The nanobody in this design covers a mixed surface on a bacterial recombinase domain-containing protein. Nonpolar side chains from the target's helices and neighbouring strands lie at the centre, with charged residues around the rim. Every structure and binding effect described here is a model prediction, and none is an experimental finding.

Target sequence: MKLPYGYVLAGEEIIVHEGKADVVRSIFEYYLVGASLGKIVDMLFAKSIPSPTGNPKWTRAAVDKLLTNKKYIPIVGMKVYLDTQFEKGHRCNVDYDKAGHPRKSTRYQSSSIEME

Starting nanobody: QVQLVESGGGLVQPGGSLRLSCAASGSGISILFIGWYRQAPGEQRESVASMDYRGSTYYADSVKGRFTISRDNAKNTVALQMNSLKPEDTAVYYCHALIVYRLELNEYWGQGTQVTVSS

Computed backbone of the complex, before any changes:
Amino acid sequence: MKLPYGYVLAGEEIIVHEGKADVVRSIFEYYLVGASLGKIVDMLFAKSIPSPTGNPKWTRAAVDKLLTNKKYIPIVGMKVYLDTQFEKGHRCNVDYDKAGHPRKSTRYQSSSIEME
Amino acid sequence: QVQLVESGGGLVQPGGSLRLSCAASGSGISILFIGWYRQAPGEQRESVASMDYRGSTYYADSVKGRFTISRDNAKNTVALQMNSLKPEDTAVYYCHALIVYRLELNEYWGQGTQVTVSS
Repeated sequence: MKLPYGYVLAGEEIIVHEGKADVVRSIFEYYLVGASLGKIVDMLFAKSIPSPTGNPKWTRAAVDKLLTNKKYIPIVGMKVYLDTQFEKGHRCNVDYDKAGHPRKSTRYQSSSIEME
Repeated sequence: QVQLVESGGGLVQPGGSLRLSCAASGSGISILFIGWYRQAPGEQRESVASMDYRGSTYYADSVKGRFTISRDNAKNTVALQMNSLKPEDTAVYYCHALIVYRLELNEYWGQGTQVTVSS
């Protein structure tokens, strides 16, 4: 079973790898200030940060999956996680509850889709 | 194997206090994140308060200044001190955690404890 990016095996324990955790925090931070998934991918590539599978470049899907993964709450905190789900709802016209779970919303197009 | 057990719920008057406790049972566990959600009848479930592995805390705006999350360092136990309780705080409170066990990081939930604030 593969560990989520940012978590590593240290001896017989799983711990947070702080360097990779800072990458995770940066991904959430850039998203919250308006960056598109593609822009985040480009920034990770420019910093020579390989994908979780070892590829030189992340995919937009991998970044998107990371942003919704509850296993990153310990790294980014509940506020950042909830704010991120709220922002994703605005971009994708999907409501998120106060627990961060998606549900259908009134149909509106988010103006932040594909921001740089 | 891993279980979250809540305690401390009950009936209290408005303005009163309750202290909830959540204990994670099991050997060889590491708690990276733990906190409380609540759900009132007909309402969405909401995150109330939480603490991560670095000790950083989160509080919902509706409870800030009234609720305090703390860790009991004796074991894998987290407490929620709820002061100045309002009827709006009436809900089932669920312990929620992200725990490393047997080389996996997974999400766990307690069965819930009822808090009722009523005169």

Residues are numbered sequentially along each chain, without an antibody numbering scheme. At the start, the binder's CDR1 and CDR2 rest on the target's helical patch of I73, P74 and M78, while CDR3 reaches the target's Y7, I14, K70 and K71. Each step makes substitutions in the reference, the best design so far, and is compared with it.

What happens with Y58Q+L98R+L103V? Predicted affinity decreases sharply. In the reference, binder Y58 in CDR2 lies against target M78, K79 and L82, while CDR3's L98 covers target I73 and P74 and its L103 meets target I14. The variant cannot be placed reliably, so its contacts are unknown. Putting polar and charged groups on nonpolar surface is a plausible cause.

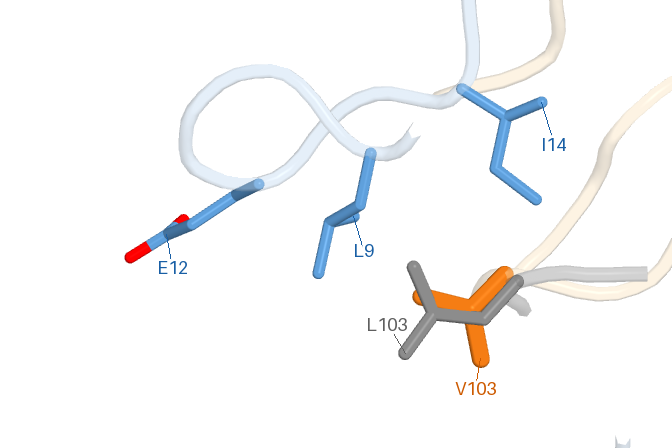
L103V near target L9, E12 and I14, overlaid on the reference pose, with the old side chain gray, the new one orange and target residues blue. Dashes in these pictures mark polar contacts in a single prediction; only those that persist from model to model count as bonds in the text.

How does Y53W+E104N+E107I fare? The decrease in predicted affinity is large, and again no dependable pose emerges. Binder Y53 in CDR2 had packed against target V16 and P74 and hydrogen-bonded to E18; tryptophan is bulkier and lacks its hydroxyl. In CDR3, isoleucine cannot reproduce E107's salt bridge to target K70, while E104 had little contact to lose.

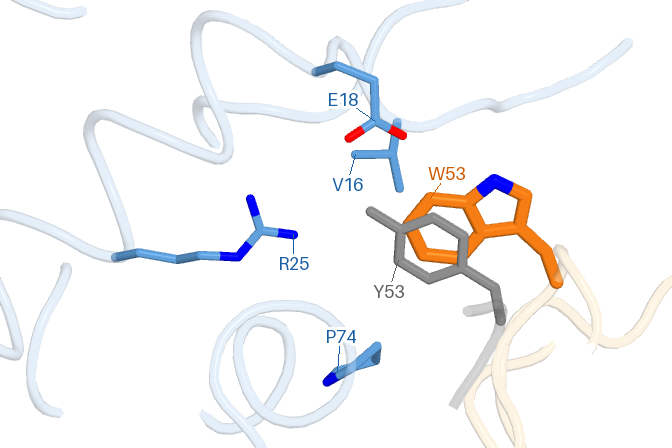
Y53W beside target V16, E18, R25 and P74.

What does F33Y+S50F+L103V do? Predicted affinity decreases steeply. The binder shifts, and its Y33 in CDR1 keeps target I73 and P74 but loses M78, which the new F50 in CDR2 now covers. Binder V103 moves from target I14 to M1, L9 and E12. CDR3 gains some packing, but framework Y37 and S47 leave target M78 and binder L32 leaves target Y7. The added bulk may push the binder out of its seat.

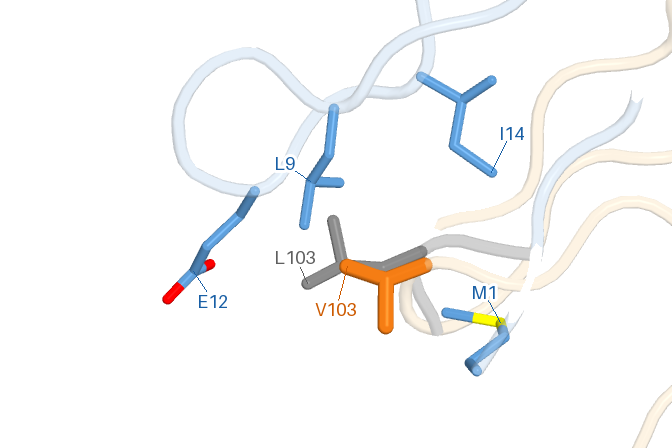
L103V with target M1, L9, E12 and I14, the old binder overlaid on the new pose.

And S30K+F33L+S56R? Predicted affinity increases, and this variant becomes the reference. Neither serine had a steady contact. Now binder R56 in CDR2 hydrogen-bonds to the backbone of target P74, and K30 in CDR1 grazes target I14 and I15. The smaller binder L33 keeps only target I73, and binder Y53 loses its bond to target E18. The new backbone bond may outweigh these losses, though no substitution is tested alone.

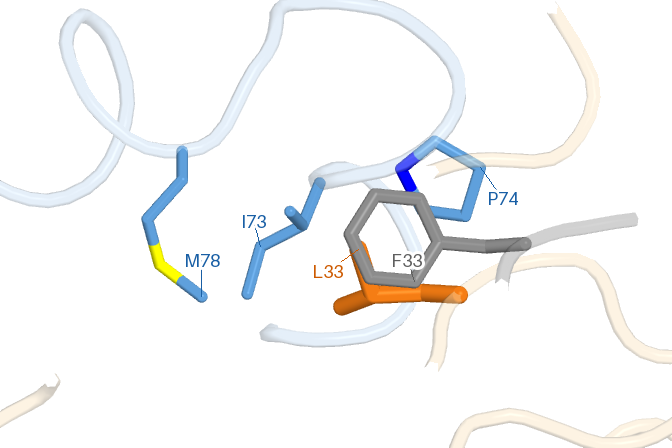
F33L beside target I73, P74 and M78.

Where does L33T+Y53W+V100E lead? To a large decrease in predicted affinity, with no trustworthy pose. Threonine offers less nonpolar surface than binder L33 did to target I73, and glutamate puts a charge where CDR3's V100 rested on target I14. Y53W has now appeared in two unplaceable variants, which casts suspicion on it without proving it responsible.

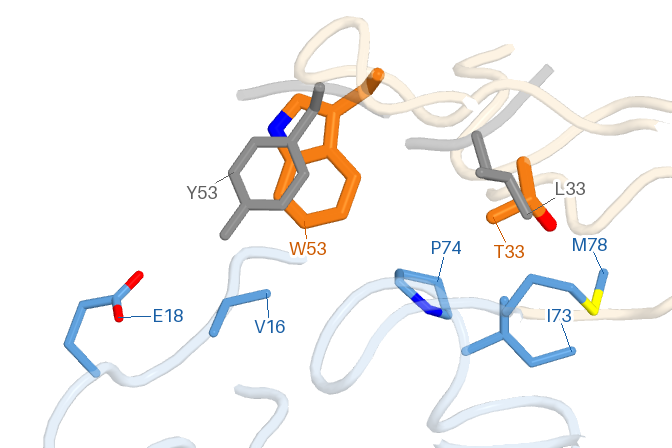
Y53W and L33T among target V16, E18, I73, P74 and M78.

What is the effect of D52T+E104D+E107N? Predicted affinity decreases. The pose shifts, binder T52 in CDR2 packs on target P74, which the aspartate only brushed, and binder R54 pairs with target E18. However, the neutral binder N107 loses the salt bridge to target K70, and binder R56 loses its backbone bond. Those losses probably matter more than the change at position 104, which remains peripheral.

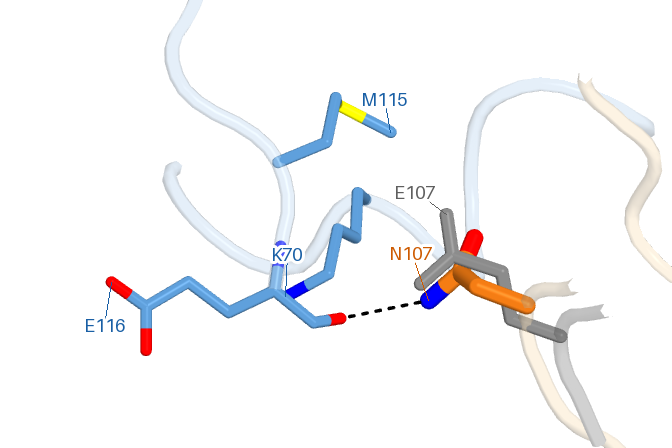
E107N near target K70, M115 and E116.

How about Y58T+L103Y+L105H? Predicted affinity decreases greatly, and the binder finds no reliable position. Threonine is probably too short to replace binder Y58 across target M78, K79 and L82. Binder L103 was only loosely engaged, but L105 in CDR3 packed on target Y7 and K71, a site that may suit the more polar histidine poorly.

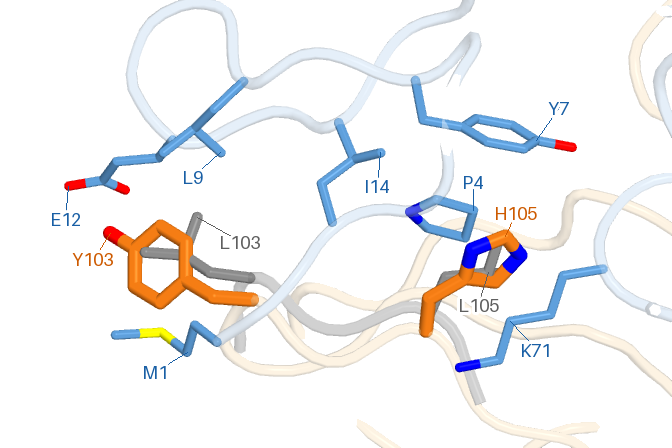
L103Y and L105H with target M1, P4, Y7, L9, E12, I14 and K71.

What follows from K30R+S50D+R56K? A decrease in predicted affinity. Binder R30 gains a salt bridge to target E13, and D50, like the serine, hardly reaches target M78. Binder K56 keeps arginine's charge but loses its bond to the target's P74 backbone, and binder Y58 slips off target L82. A new salt bridge at the rim does not appear to compensate.

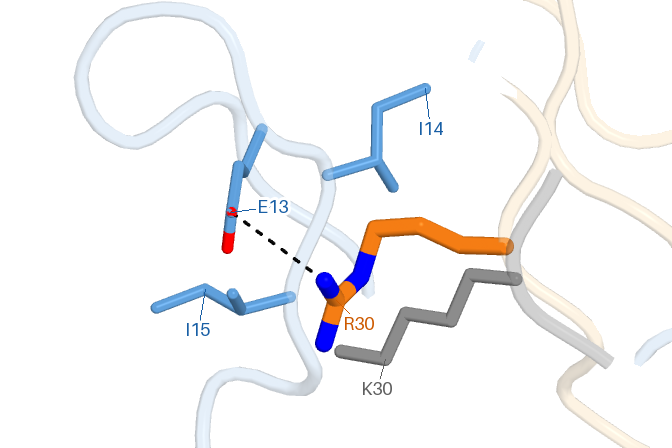
K30R beside target E13, I14 and I15.

How does the model judge L33I+R54Y+E104I? Predicted affinity decreases. Binder R54 in CDR2 had sat near the like-charged target R25, and tyrosine instead hydrogen-bonds to both R25 and E18. That looks favorable, but the pose shifts: binder I33 trades target I73 for P74 and M78, and binder Y53 comes off P74. Binder I104 only skims target M1. Disturbed central packing may cost more than the new bonds return.

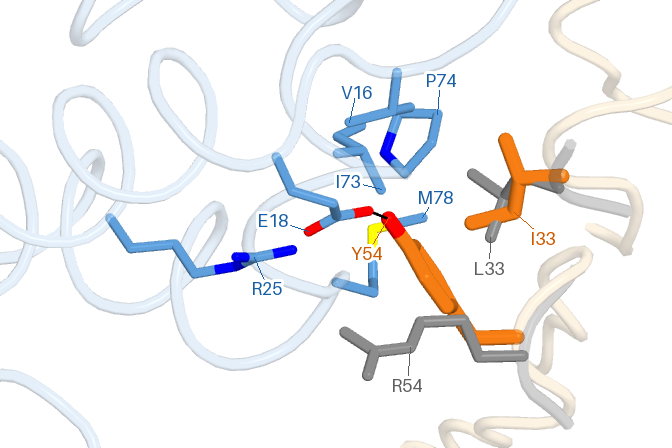
R54Y and L33I with target V16, E18, R25, I73, P74 and M78.

What comes of Y53D+L98R+E107D? Predicted affinity decreases markedly, and no credible pose is found. Aspartate removes binder Y53's ring from target V16 and P74 and could repel target E18. Arginine brings a positive charge where binder L98 packed on target P74 and the positive K71. Binder D107 keeps its charge but has less reach toward target K70.

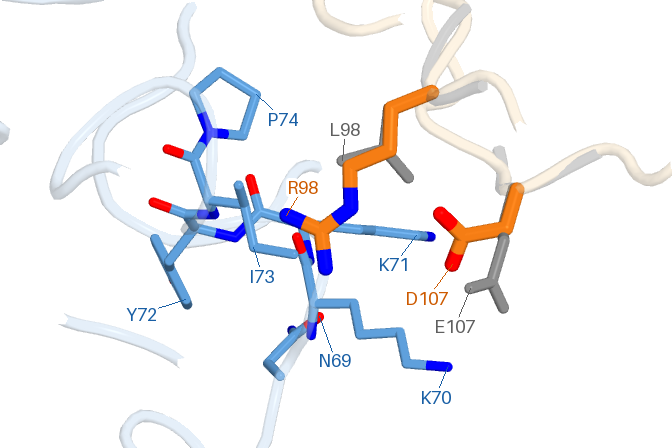
L98R and E107D overlaid on the reference pose, beside target N69, K70, K71, Y72, I73 and P74.

What about D52N+L98F? Predicted affinity increases, making this the new reference. Binder F98 extends leucine's packing on target K71 and P74 to K70 and I73, its ring probably suiting the hydrocarbon stems of the lysines. Binder N52 packs on target P74 and takes over the backbone bond from binder R56; its amide can donate a hydrogen bond, which a charged aspartate cannot. Binder L33 also gains target P74, and binder Y53 regains its bond to target E18. Either substitution, or both, may be responsible.

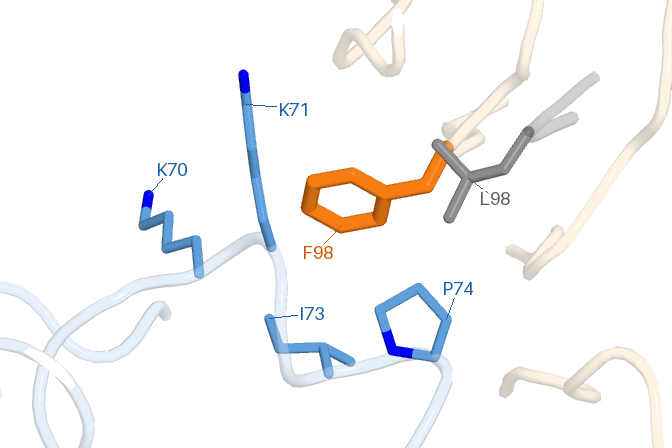
L98F with target K70, K71, I73 and P74.

Does L32S+R56Y+L103A change the prediction? Yes, predicted affinity decreases by a wide margin. In CDR1, serine keeps target P74 but loses leucine's contact with Y7. Binder R56 had been bonding to the backbone of target V76, whereas tyrosine makes no lasting contact. Binder A103 gives up packing on target E12, and binder Y58 leaves target L82. The smaller side chains probably leave too much surface uncovered.

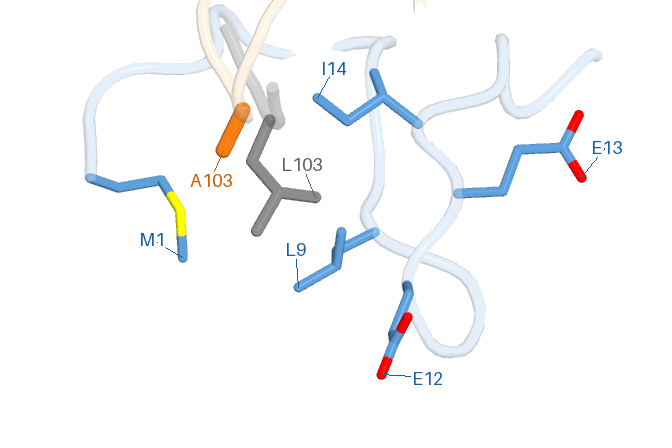
L103A near target M1, L9, E12, E13 and I14.

How does N52Y+Y53F+N106K compare? The decrease in predicted affinity is large. Binder Y52 loses the backbone bond to target P74. Binder F53 loses tyrosine's hydrogen bonds to target E18 and R25, as expected without a hydroxyl, and its packing goes too. In CDR3, K106 loses asparagine's faint contact with target K71. More distant links also break, including framework E46's salt bridge to target K98, suggesting that the whole interface loosens.

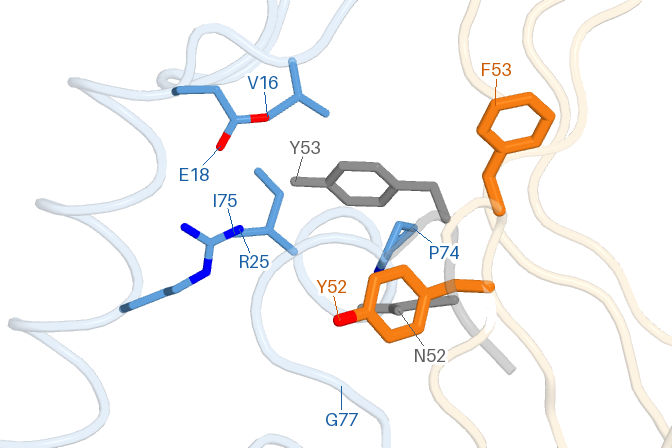
Y53F and N52Y with target V16, E18, R25, P74, I75 and G77.

What results from R54E+R56F+L105D? Predicted affinity decreases substantially. Binder R54 had paired with target E18 while lying near R25, so glutamate merely swaps which neighbour attracts and which repels. Binder F56 has no stable contact. Binder D105 still touches target K71 but loses the backbone bond to it and the packing on Y7, probably a poor place for a charge. Framework contacts with target K98 and A99 also disappear.

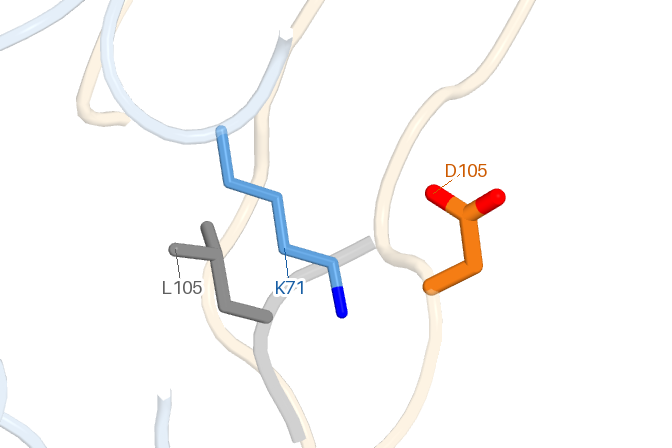
L105D beside target K71, with the old binder overlaid on the new pose.

What does the model make of L33T+F98L+L103T? It gives a large decrease in predicted affinity. Returning binder position 98 to leucine loses target K70 and K71, consistent with the ring being useful. Binder T33 keeps target I73 and P74, so its contacts explain little, while binder T103 exchanges packing on target E12 for glancing contacts. The framework again releases target K98 and A99.

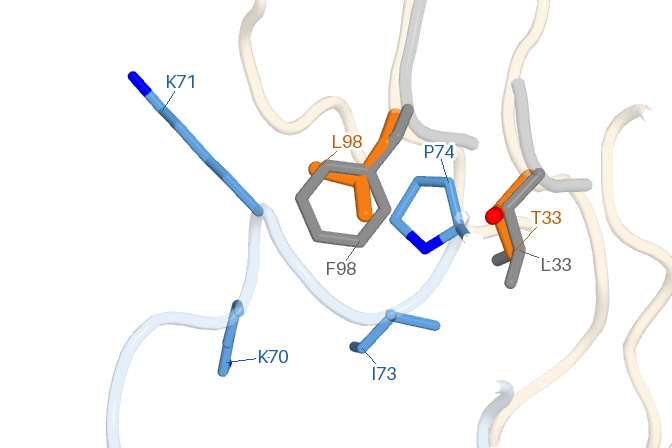
F98L and L33T with target K70, K71, I73 and P74.

What happens with R56L+L103R+L105F? Predicted affinity increases, and the variant becomes the reference. Binder R103 packs on target L9 and E12 and forms a salt bridge to E12, using both its long stem and its charged tip. Binder F105 preserves leucine's packing on target Y7 and K71 and the backbone bond to K71, while binder L32 gains target V16. Binder L56 gives up the bond to target V76, and binder R54 loses its pairing with target E18. The CDR3 changes plausibly outweigh these losses, though their shares cannot be separated.

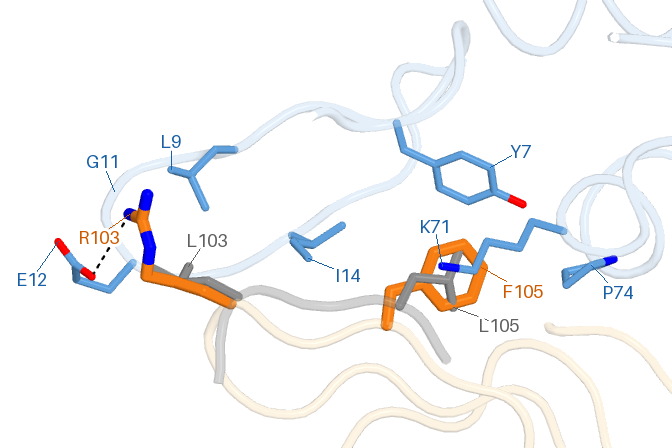
L103R and L105F with target Y7, L9, G11, E12, I14, K71 and P74.

This design is the best overall, with a confidently modelled interface and a large increase in predicted affinity over the start. It carries S30K+F33L+D52N+S56L+L98F+L103R+L105F.

Final nanobody: QVQLVESGGGLVQPGGSLRLSCAASGSGIKILLIGWYRQAPGEQRESVASMNYRGLTYYADSVKGRFTISRDNAKNTVALQMNSLKPEDTAVYYCHAFIVYRREFNEYWGQGTQVTVSS

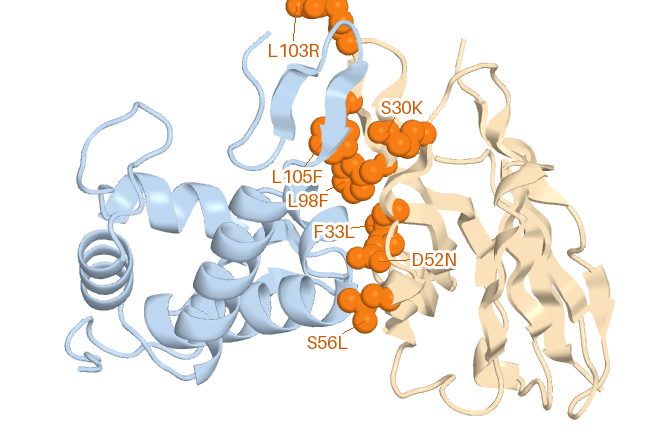
The final complex, with the target pale blue, the binder pale orange and side chains that differ from the start shown as orange spheres.

For this target, the predictions favor nonpolar cover over I73, P74, Y7 and the stem of K71, supplied by binder L32, L33, F98 and F105. Binder V100 covers target I14, and binder Y58, Y37 and S47 meet target M78. In CDR2, they favor an asparagine at 52 that bonds to the target's P74 backbone, and a tyrosine at 53 that both packs and hydrogen-bonds to target E18 and R25. Around the rim they favor complementary charges: binder K30 with target E13, R103 with target E12, E107 with target K70 and framework E46 with target K98.

Substitutions always came in groups, so the warnings are inferences. The predictions argue against charged or small polar residues at the nonpolar positions, against shortening position 103, and against replacing binder Y53, Y58 or E107. They also suggest that an added contact at the rim is rarely worth disturbing the packing at the centre.